The target is an ArsR family transcriptional regulator from Planctomycetota.

Target sequence: MTGDSQAGFCARLLRVLADHTRLRVVRMLLDGERRAGEIGRRLGIEKTLLSHHLRVLREAGVVVGRRVGKSVVYSLAPAMRTTAQRAAIDLGCCRLQFDQDGTPAGTSAAKREGTAQ

Starting nanobody, numbered sequentially along the chain: QVQLQESGGGLVQAGGSLRLSCAVSGSGFRIKEMDWYRQAPGKQRELVASLLSTGFTKYADSVKGRFTITRDNAKNTVYLQMNSLKPEDTAVYYCHALVVSRSDPLDYPRYWGQGTQVTVSS

In silico complex, binder last:
């Protein structure tokens, strides 16, 4: 495997991910697979625009689809996953770590107060 | 429609090497990604290495620098070269393919081999 092939692939992935919508799609799929319709509803984008972004991600090897009836269920490609972190993708050259949404308030309060429930 | 057959597993001493092969057969397909997974007794199956059709490779942290995934297009075979083997590498190794569906470009069918046992003794 040549260094030029690896660097070129990584740069292409970074260009693909340097888009507000595509980054949001990837972030959502880190939490699990989603139907295309659900992705559109959650992101508040129209069907045609979503289809464009999903195609770009699919062609770059970031996401993959699985046909379930008349729907397509999208997930991150196996090569994009890392076993070490739930909210990260592995681009080979680097890992993109996304912030996790907040810890439940009860958990934080219990830790700080030491069970003053 | 795609069939995967692993071979090359066996018993090896710690520090040794093995080369696994995954012969790919079937008609009318294009491989998008080839992967090796492994599963040790009582554990979940884990991704070990990936090779994309572009030539790009990725490895699990536990095997980086020791394992290498390659493809011989003439033989339609994917290899996993495993060096510096450790007892922790003992597992059944599975070949996995993600292909491009000819009838539905939105669908990427997945295929698994039967697995080959690798046992690393100290």
């Amino acid at each position: 495997m040549t260094g030029d092939s690896q660097a070129g692939f990584c740069a292409r992935l970074l260009r693909v991910l340097a888009d507000h919508t595509r980054l949001r799609v990837v972030r959502m799929l880190l939490d699990g697979e989603r139907r295309a319709g659900e992705i559109g509803r959650r992101l508040g984008i129209e069907k045609t625009l979503l289809s464009h972004h999903l195609r770009v991600l699919r062609e770059a090897g970031v996401v993959v689809g699985r046909r379930v009836g008349k729907s397509v269920v999208y997930s991150l490609a196996p090569a994009m996953r890392t076993t070490a972190q739930r909210a990260a993708i592995d681009l080979g050259c680097c890992r993109l770590q996304f912030d996790q949404d907040g810890t439940p308030a009860g958990t934080s309060a219990a830790k700080r107060e030491g069970t003053a429930q | 429609q795609v069939q995967l057959q692993e071979s090359g597993g066996g018993l090896v001493q710690a520090g040794g090497s093995l080369r696994l092969s995954c012969a790919v057969s079937g008609s009318g397909f294009r491989i998008k990604e080839m992967d090796w997974y492994r599963q040790a007794p009582g554990k979940q199956r884990e991704l070990v290495a990936s090779l994309l059709s572009t030539g790009f490779t990725k490895y699990a942290d536990s095997v980086k620098g020791r394992f290498t995934i390659t493809r011989d297009n003439a033989k339609n075979t994917v290899y996993l070269q495993m060096n510096s083997l450790k007892p922790e590498d003992t597992a059944v190794y599975y070949c996995h393919a993600l292909v491009v569906s000819r009838s539905d470009p939105l669908d990427y069918p997945r295929y698994w081999g039967q697995g080959t046992q690798v046992t690393v003794s100290s």

All structures and effects on binding described here are computed, and none has been measured.

## Trial 1: K58N

The starting nanobody is the first template, the best design so far. Its CDR2 residue K58, replaced here by asparagine, hydrogen-bonds to the target's A79 backbone and rests against A79 and D90. The variant's predicted affinity decreases sharply. No reliable binding mode emerges, perhaps because the shorter, neutral side chain cannot substitute for lysine near the acidic D90 in this background.

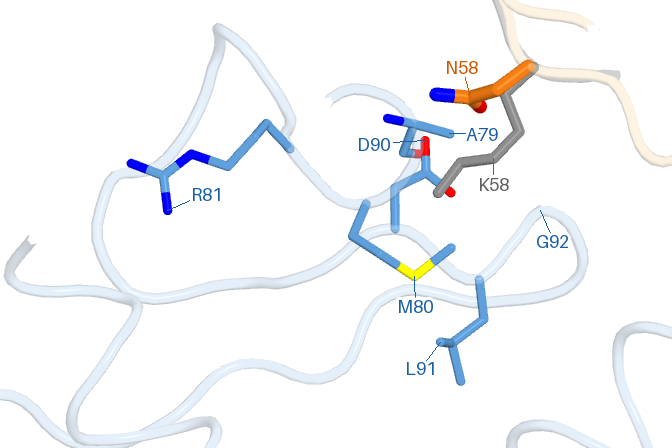
K58N overlaid on the template's pose near target A79, R81 and D90, with the old side chain gray, the new one orange and target residues blue. The close-ups each come from a single predicted structure, whose polar contacts are dashed; the text goes by what most predictions agree on, which may be fewer bonds.

## Trial 2: Y59L/L106V

Binder Y59, in CDR2, has no persistent target contact, while L106, in CDR3, lies against the target's R58 and V72. Y59L/L106V gives a better predicted binder and becomes the template. L59 remains out of contact, V106 keeps leucine's partners, and binder K32 gains a hydrogen bond to the target's E59 backbone. The smaller valine may let CDR3 settle more comfortably, but neither replacement can be credited alone.

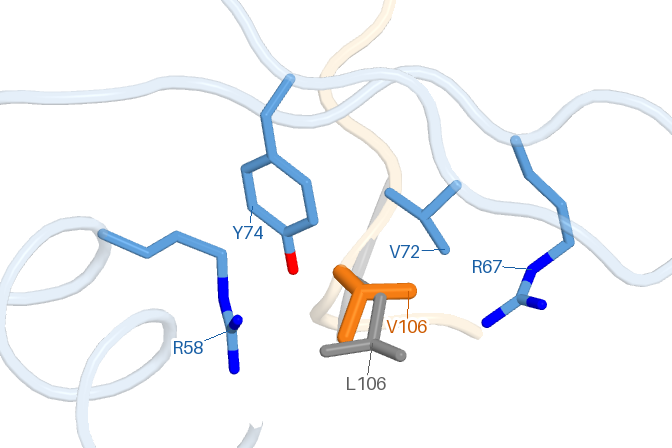
L106V beside target R58, R67, V72 and Y74.

## Trial 3: K58N

K58N is now made in the new template, where the lysine hydrogen-bonds to the backbone of target A79 and R81 and touches A79 and D90. Predicted affinity improves, and the replacement is carried forward. N58 hydrogen-bonds to the backbone of A79 and D90, and both bonds with and packs against T82. Binder L47 also gains contact with target T82, L52 with A79, and K32 with the R58 backbone. A compact amide that donates and accepts hydrogen bonds plausibly suits this polar site. Given trial 1, however, its benefit appears to depend on Y59L, L106V or both.

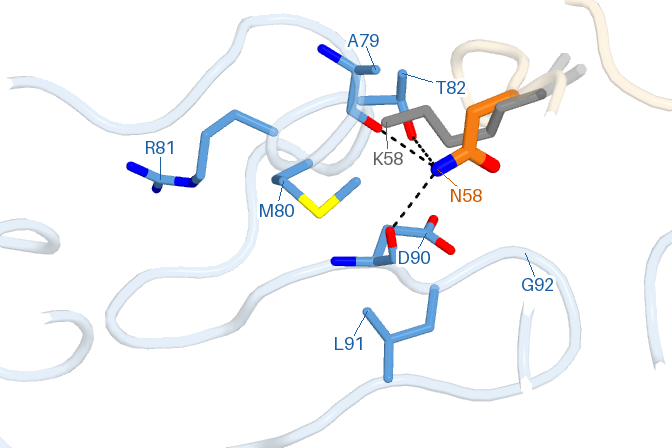
K58N among target A79, R81, T82 and D90.

## Trial 4: F56V/V106W

Binder F56, in CDR2, covers a largely hydrophobic target patch of F9, L13, M80, L91 and G92, and V106 touches target R58 and V72. F56V/V106W brings a severe impairment of predicted binding. The variant cannot be placed confidently on the target. Valine may underfill the patch and tryptophan may crowd its own site, but these effects are not separated.

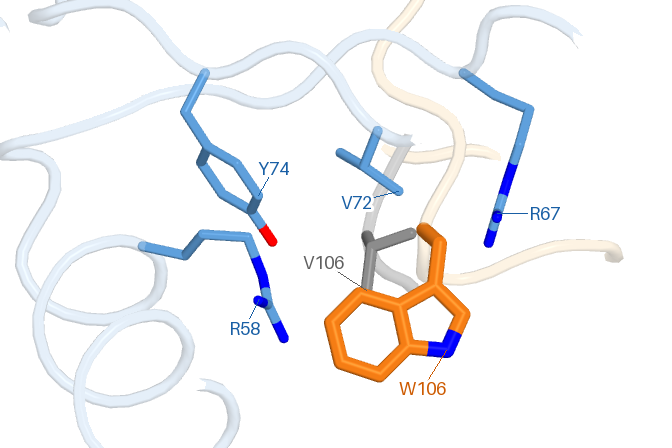
V106W overlaid on the template's pose near target R58, R67, V72 and Y74.

## Trial 5: R30Y

Binder R30, in CDR1, makes no lasting contact with the target. After R30Y, the binder is expected to show a large loss in affinity relative to the template. No convincing complex is obtained, which the contacts do not explain.

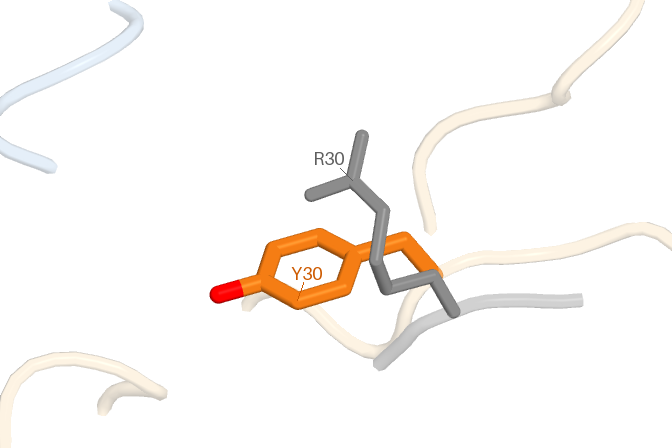
R30Y overlaid on the template's pose, with no target residue close enough to draw.

## Trial 6: G28N

Binder G28, also in CDR1, likewise lacks a stable target contact. In the G28N variant, modelled binding is about as strong as in the template, which is retained. N28 stays clear of the target, probably explaining the tolerance, although binder K32 loses its hydrogen bond to the target's R58 backbone.

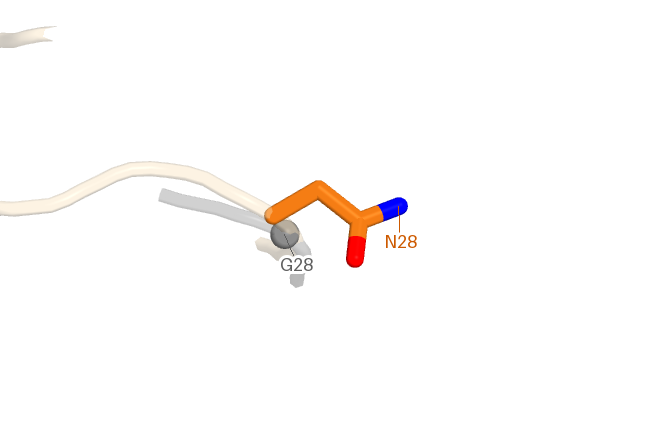
G28N, with no target residue close enough to draw.

## Trial 7: K32H/S50Y/F56M

Binder K32, in CDR1, hydrogen-bonds to the backbone of target R58 and E59. In CDR2, S50 sits against target A79 and F56 covers the hydrophobic patch. The variant's computed affinity falls steeply, and its placement is uncertain. Histidine's shorter reach, tyrosine's bulk against A79 or the loss of the phenyl ring could each contribute.

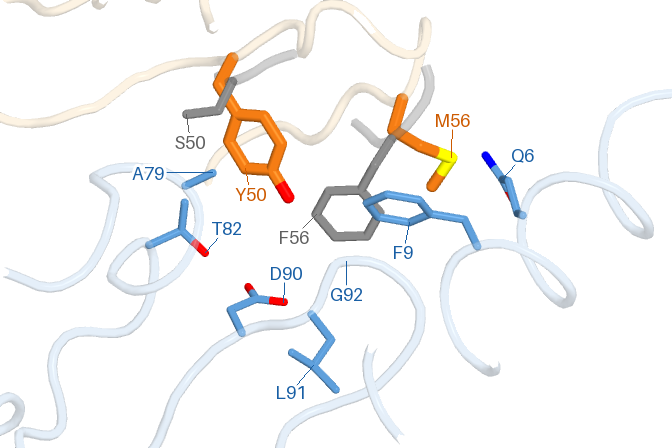
F56M and S50Y near target F9, A79, T82 and L91.

## Trial 8: V106F

Only binder V106, which touches target R58 and V72, is replaced. V106F yields a much worse predicted binder, with no dependable pose. Since leucine and valine are both accommodated, whereas the phenylalanine and tryptophan variants fare badly, the site probably lacks room for an aromatic ring.

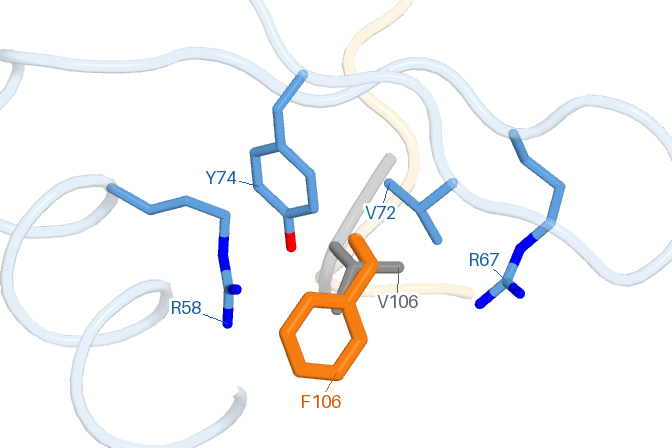
V106F overlaid on the template's pose near target R58, R67, V72 and Y74.

## Trial 9: D107N

Binder D107, in CDR3, lies along the target's R67 and hydrogen-bonds to its backbone. Predicted affinity after D107N is greatly reduced, and no well-defined complex remains. Asparagine preserves the size of aspartate but removes its charge, suggesting that a carboxylate matters beside this arginine-rich strand.

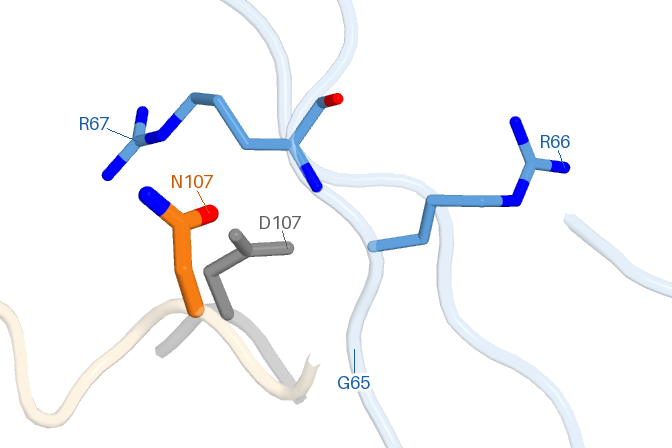
D107N overlaid on the template's pose beside target G65, R66 and R67.

## Trial 10: V100T

Binder V100, in CDR3, has no consistent target partner. V100T has essentially no net effect on predicted binding, and the template stands. The similarly shaped threonine also stays off the target. Binder K32 loses its hydrogen bonds to the target's R58 and E59 backbone, and binder D35 loses contact with P78, so these interactions appear dispensable.

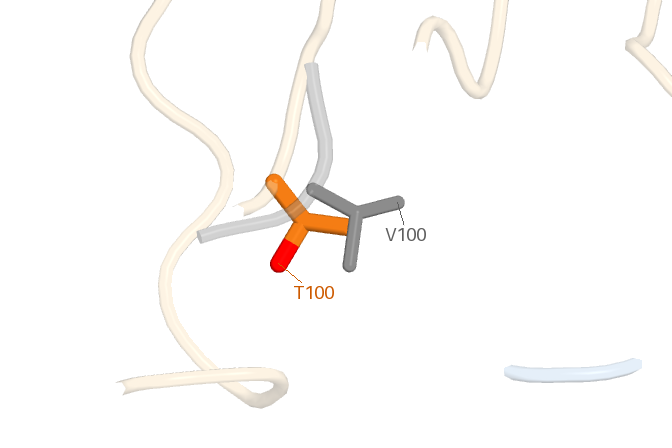
V100T, with no target residue close enough to draw.

## Trial 11: S50D/F56W

Binder S50 adjoins target A79, while F56 rests on the patch around F9 and L91. After S50D/F56W, the model predicts a major loss in affinity. It finds no credible binding arrangement. Aspartate may bury a charge against A79, or tryptophan may be too large for the patch; the trial cannot distinguish these possibilities.

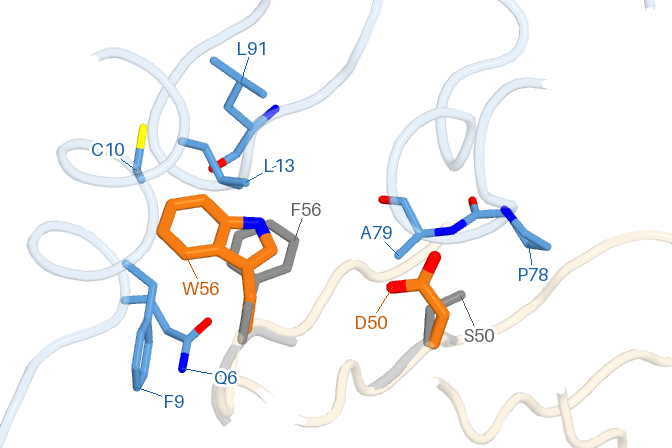
F56W and S50D overlaid on the template's pose near target F9, L13, A79 and L91.

## Trial 12: D104L

Binder D104, in CDR3, forms a salt bridge with the target's R67. In the D104L variant, predicted binding is far weaker than in the template, and the pose is unresolved. Leucine cannot pair with arginine, so the lost salt bridge is the likely cause. As in trial 9, the predictions favor negative charge near R67.

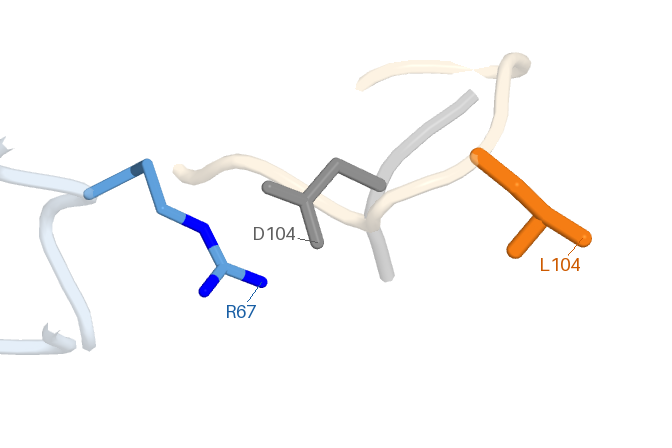
D104L overlaid on the template's pose beside target R67.

## Trial 13: L59T/L98A/P105Q

Binder L59 now hydrogen-bonds through its backbone to target T82. In CDR3, L98 lies against target P78 and P105 only grazes R58. The variant's expected affinity decreases drastically, leaving no trustworthy model of the complex. Alanine may leave a gap at P78, glutamine may loosen a loop stiffened by proline, and threonine may disturb the backbone near T82, but none is tested alone.

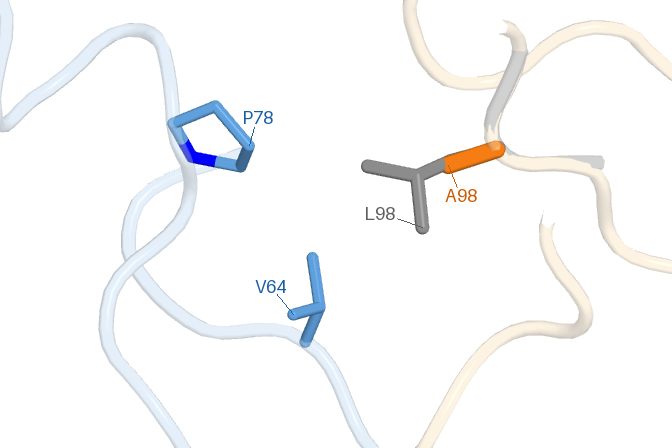
L98A overlaid on the template's pose near target V64 and P78.

## Trial 14: L52G/D107E

Binder L52, in CDR2, touches target A79, and D107 contacts R67 and its backbone. L52G/D107E makes a far poorer predicted binder. The pose shifts, G52 makes no sustained contact, and binder G55 loses a backbone hydrogen bond to target Q6. E107 keeps the R67 interactions and also reaches R66. Removal of the leucine side chain is therefore a plausible cause, although the longer glutamate could also displace the binder.

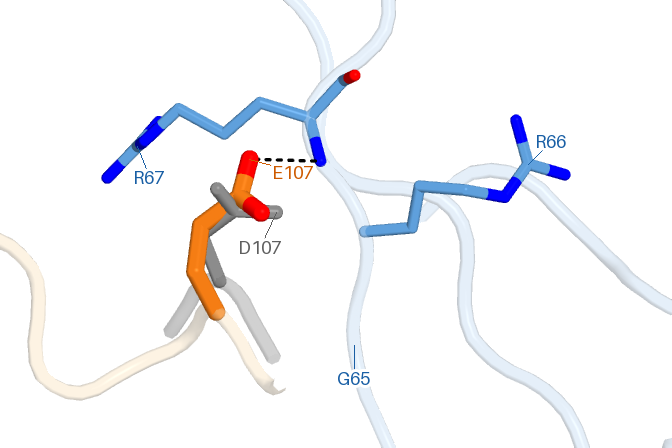
D107E beside target G65, R66 and R67.

## Trial 15: V100T/P109R/R110S

In the binder's CDR3, V100 and P109 have no regular target contacts, while R110 lies close to the target's similarly charged R66. Predicted affinity after V100T/P109R/R110S is improved, and this variant becomes the template. None of the new residues holds a contact, but binder Y108 gains packing against target G65. The K32 and D35 contacts disappear as in trial 10. Because V100T alone is neutral, the gain probably involves the other replacements. Relief of repulsion from R66 is a reasonable explanation, though R110S is not isolated.

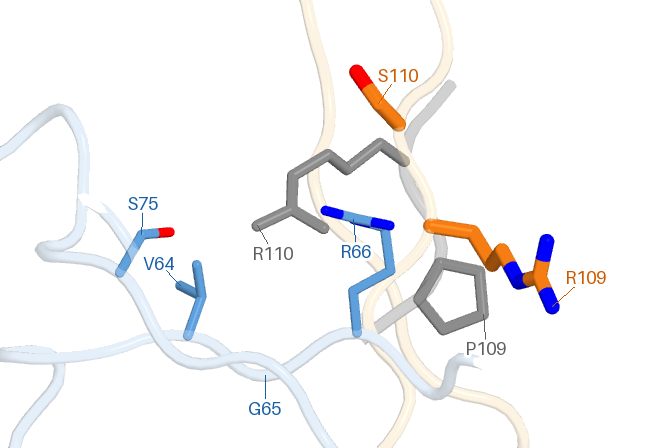
R110S and P109R near target V64, G65, R66 and S75.

## Trial 16: E33P/T57N/Y108V

Binder E33, in CDR1, touches target P78 and A79 and hydrogen-bonds to the A79 backbone. The backbone of T57, in CDR2, bonds to target Q6. Y108, in CDR3, lies against target R58, V64 and G65 and pairs backbone to backbone with G65. The combined replacement strongly impairs predicted binding. N57 and V108 keep the backbone hydrogen bonds, but P33 loses contact and V108 lacks the tyrosine's packing. Backbone bonding thus seems insufficient without the side chains at 33, 108 or both.

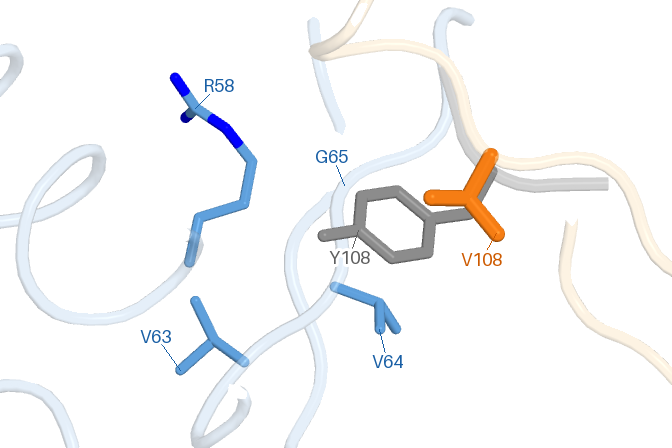
Y108V near target R58, V63, V64 and G65.

## The final design and the target's preferences

The best design comes from trial 15 and carries K58N/Y59L/V100T/L106V/P109R/R110S. It is predicted to bind far better than the starting nanobody, with a confidently modelled interface.

Final sequence: QVQLQESGGGLVQAGGSLRLSCAVSGSGFRIKEMDWYRQAPGKQRELVASLLSTGFTNLADSVKGRFTITRDNAKNTVYLQMNSLKPEDTAVYYCHALVTSRSDPVDYRSYWGQGTQVTVSS

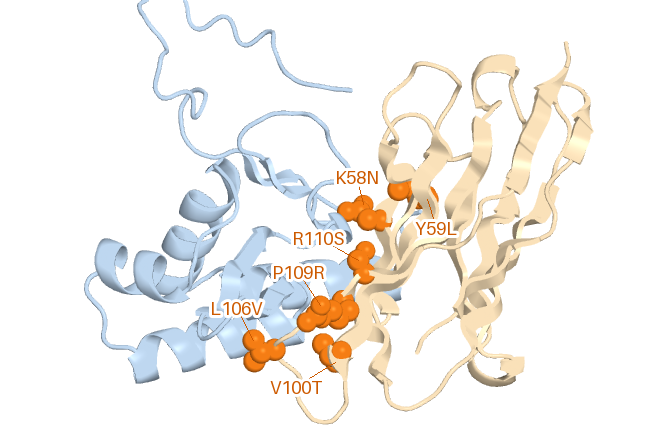
The final complex, with the target pale blue, the binder pale orange and side chains that differ from the start shown as orange spheres.

In CDR3, the predictions favor aspartates at 104 and 107 facing target R67, and a modest aliphatic residue at 106 against V72. Neutralizing either aspartate or putting an aromatic ring at 106 is heavily penalized. With less direct evidence, they favor tyrosine at 108 along target V64 and G65, leucine at 98 on P78, and no positive charge at 110 near R66.

In CDR2, they favor asparagine at 58 for hydrogen bonding around target A79, T82 and D90, but only in the background containing L59 and V106. Phenylalanine at 56 appears to suit the hydrophobic patch around target F9 and L91, while a small, neutral residue at 50, leucine at 52 and CDR1's glutamate at 33 fit around A79. Those preferences rest on combined replacements and remain tentative. Finally, binder positions 28 and 100 tolerate the small polar residues tried, but R30Y shows that a position without target contacts can still matter greatly to predicted binding.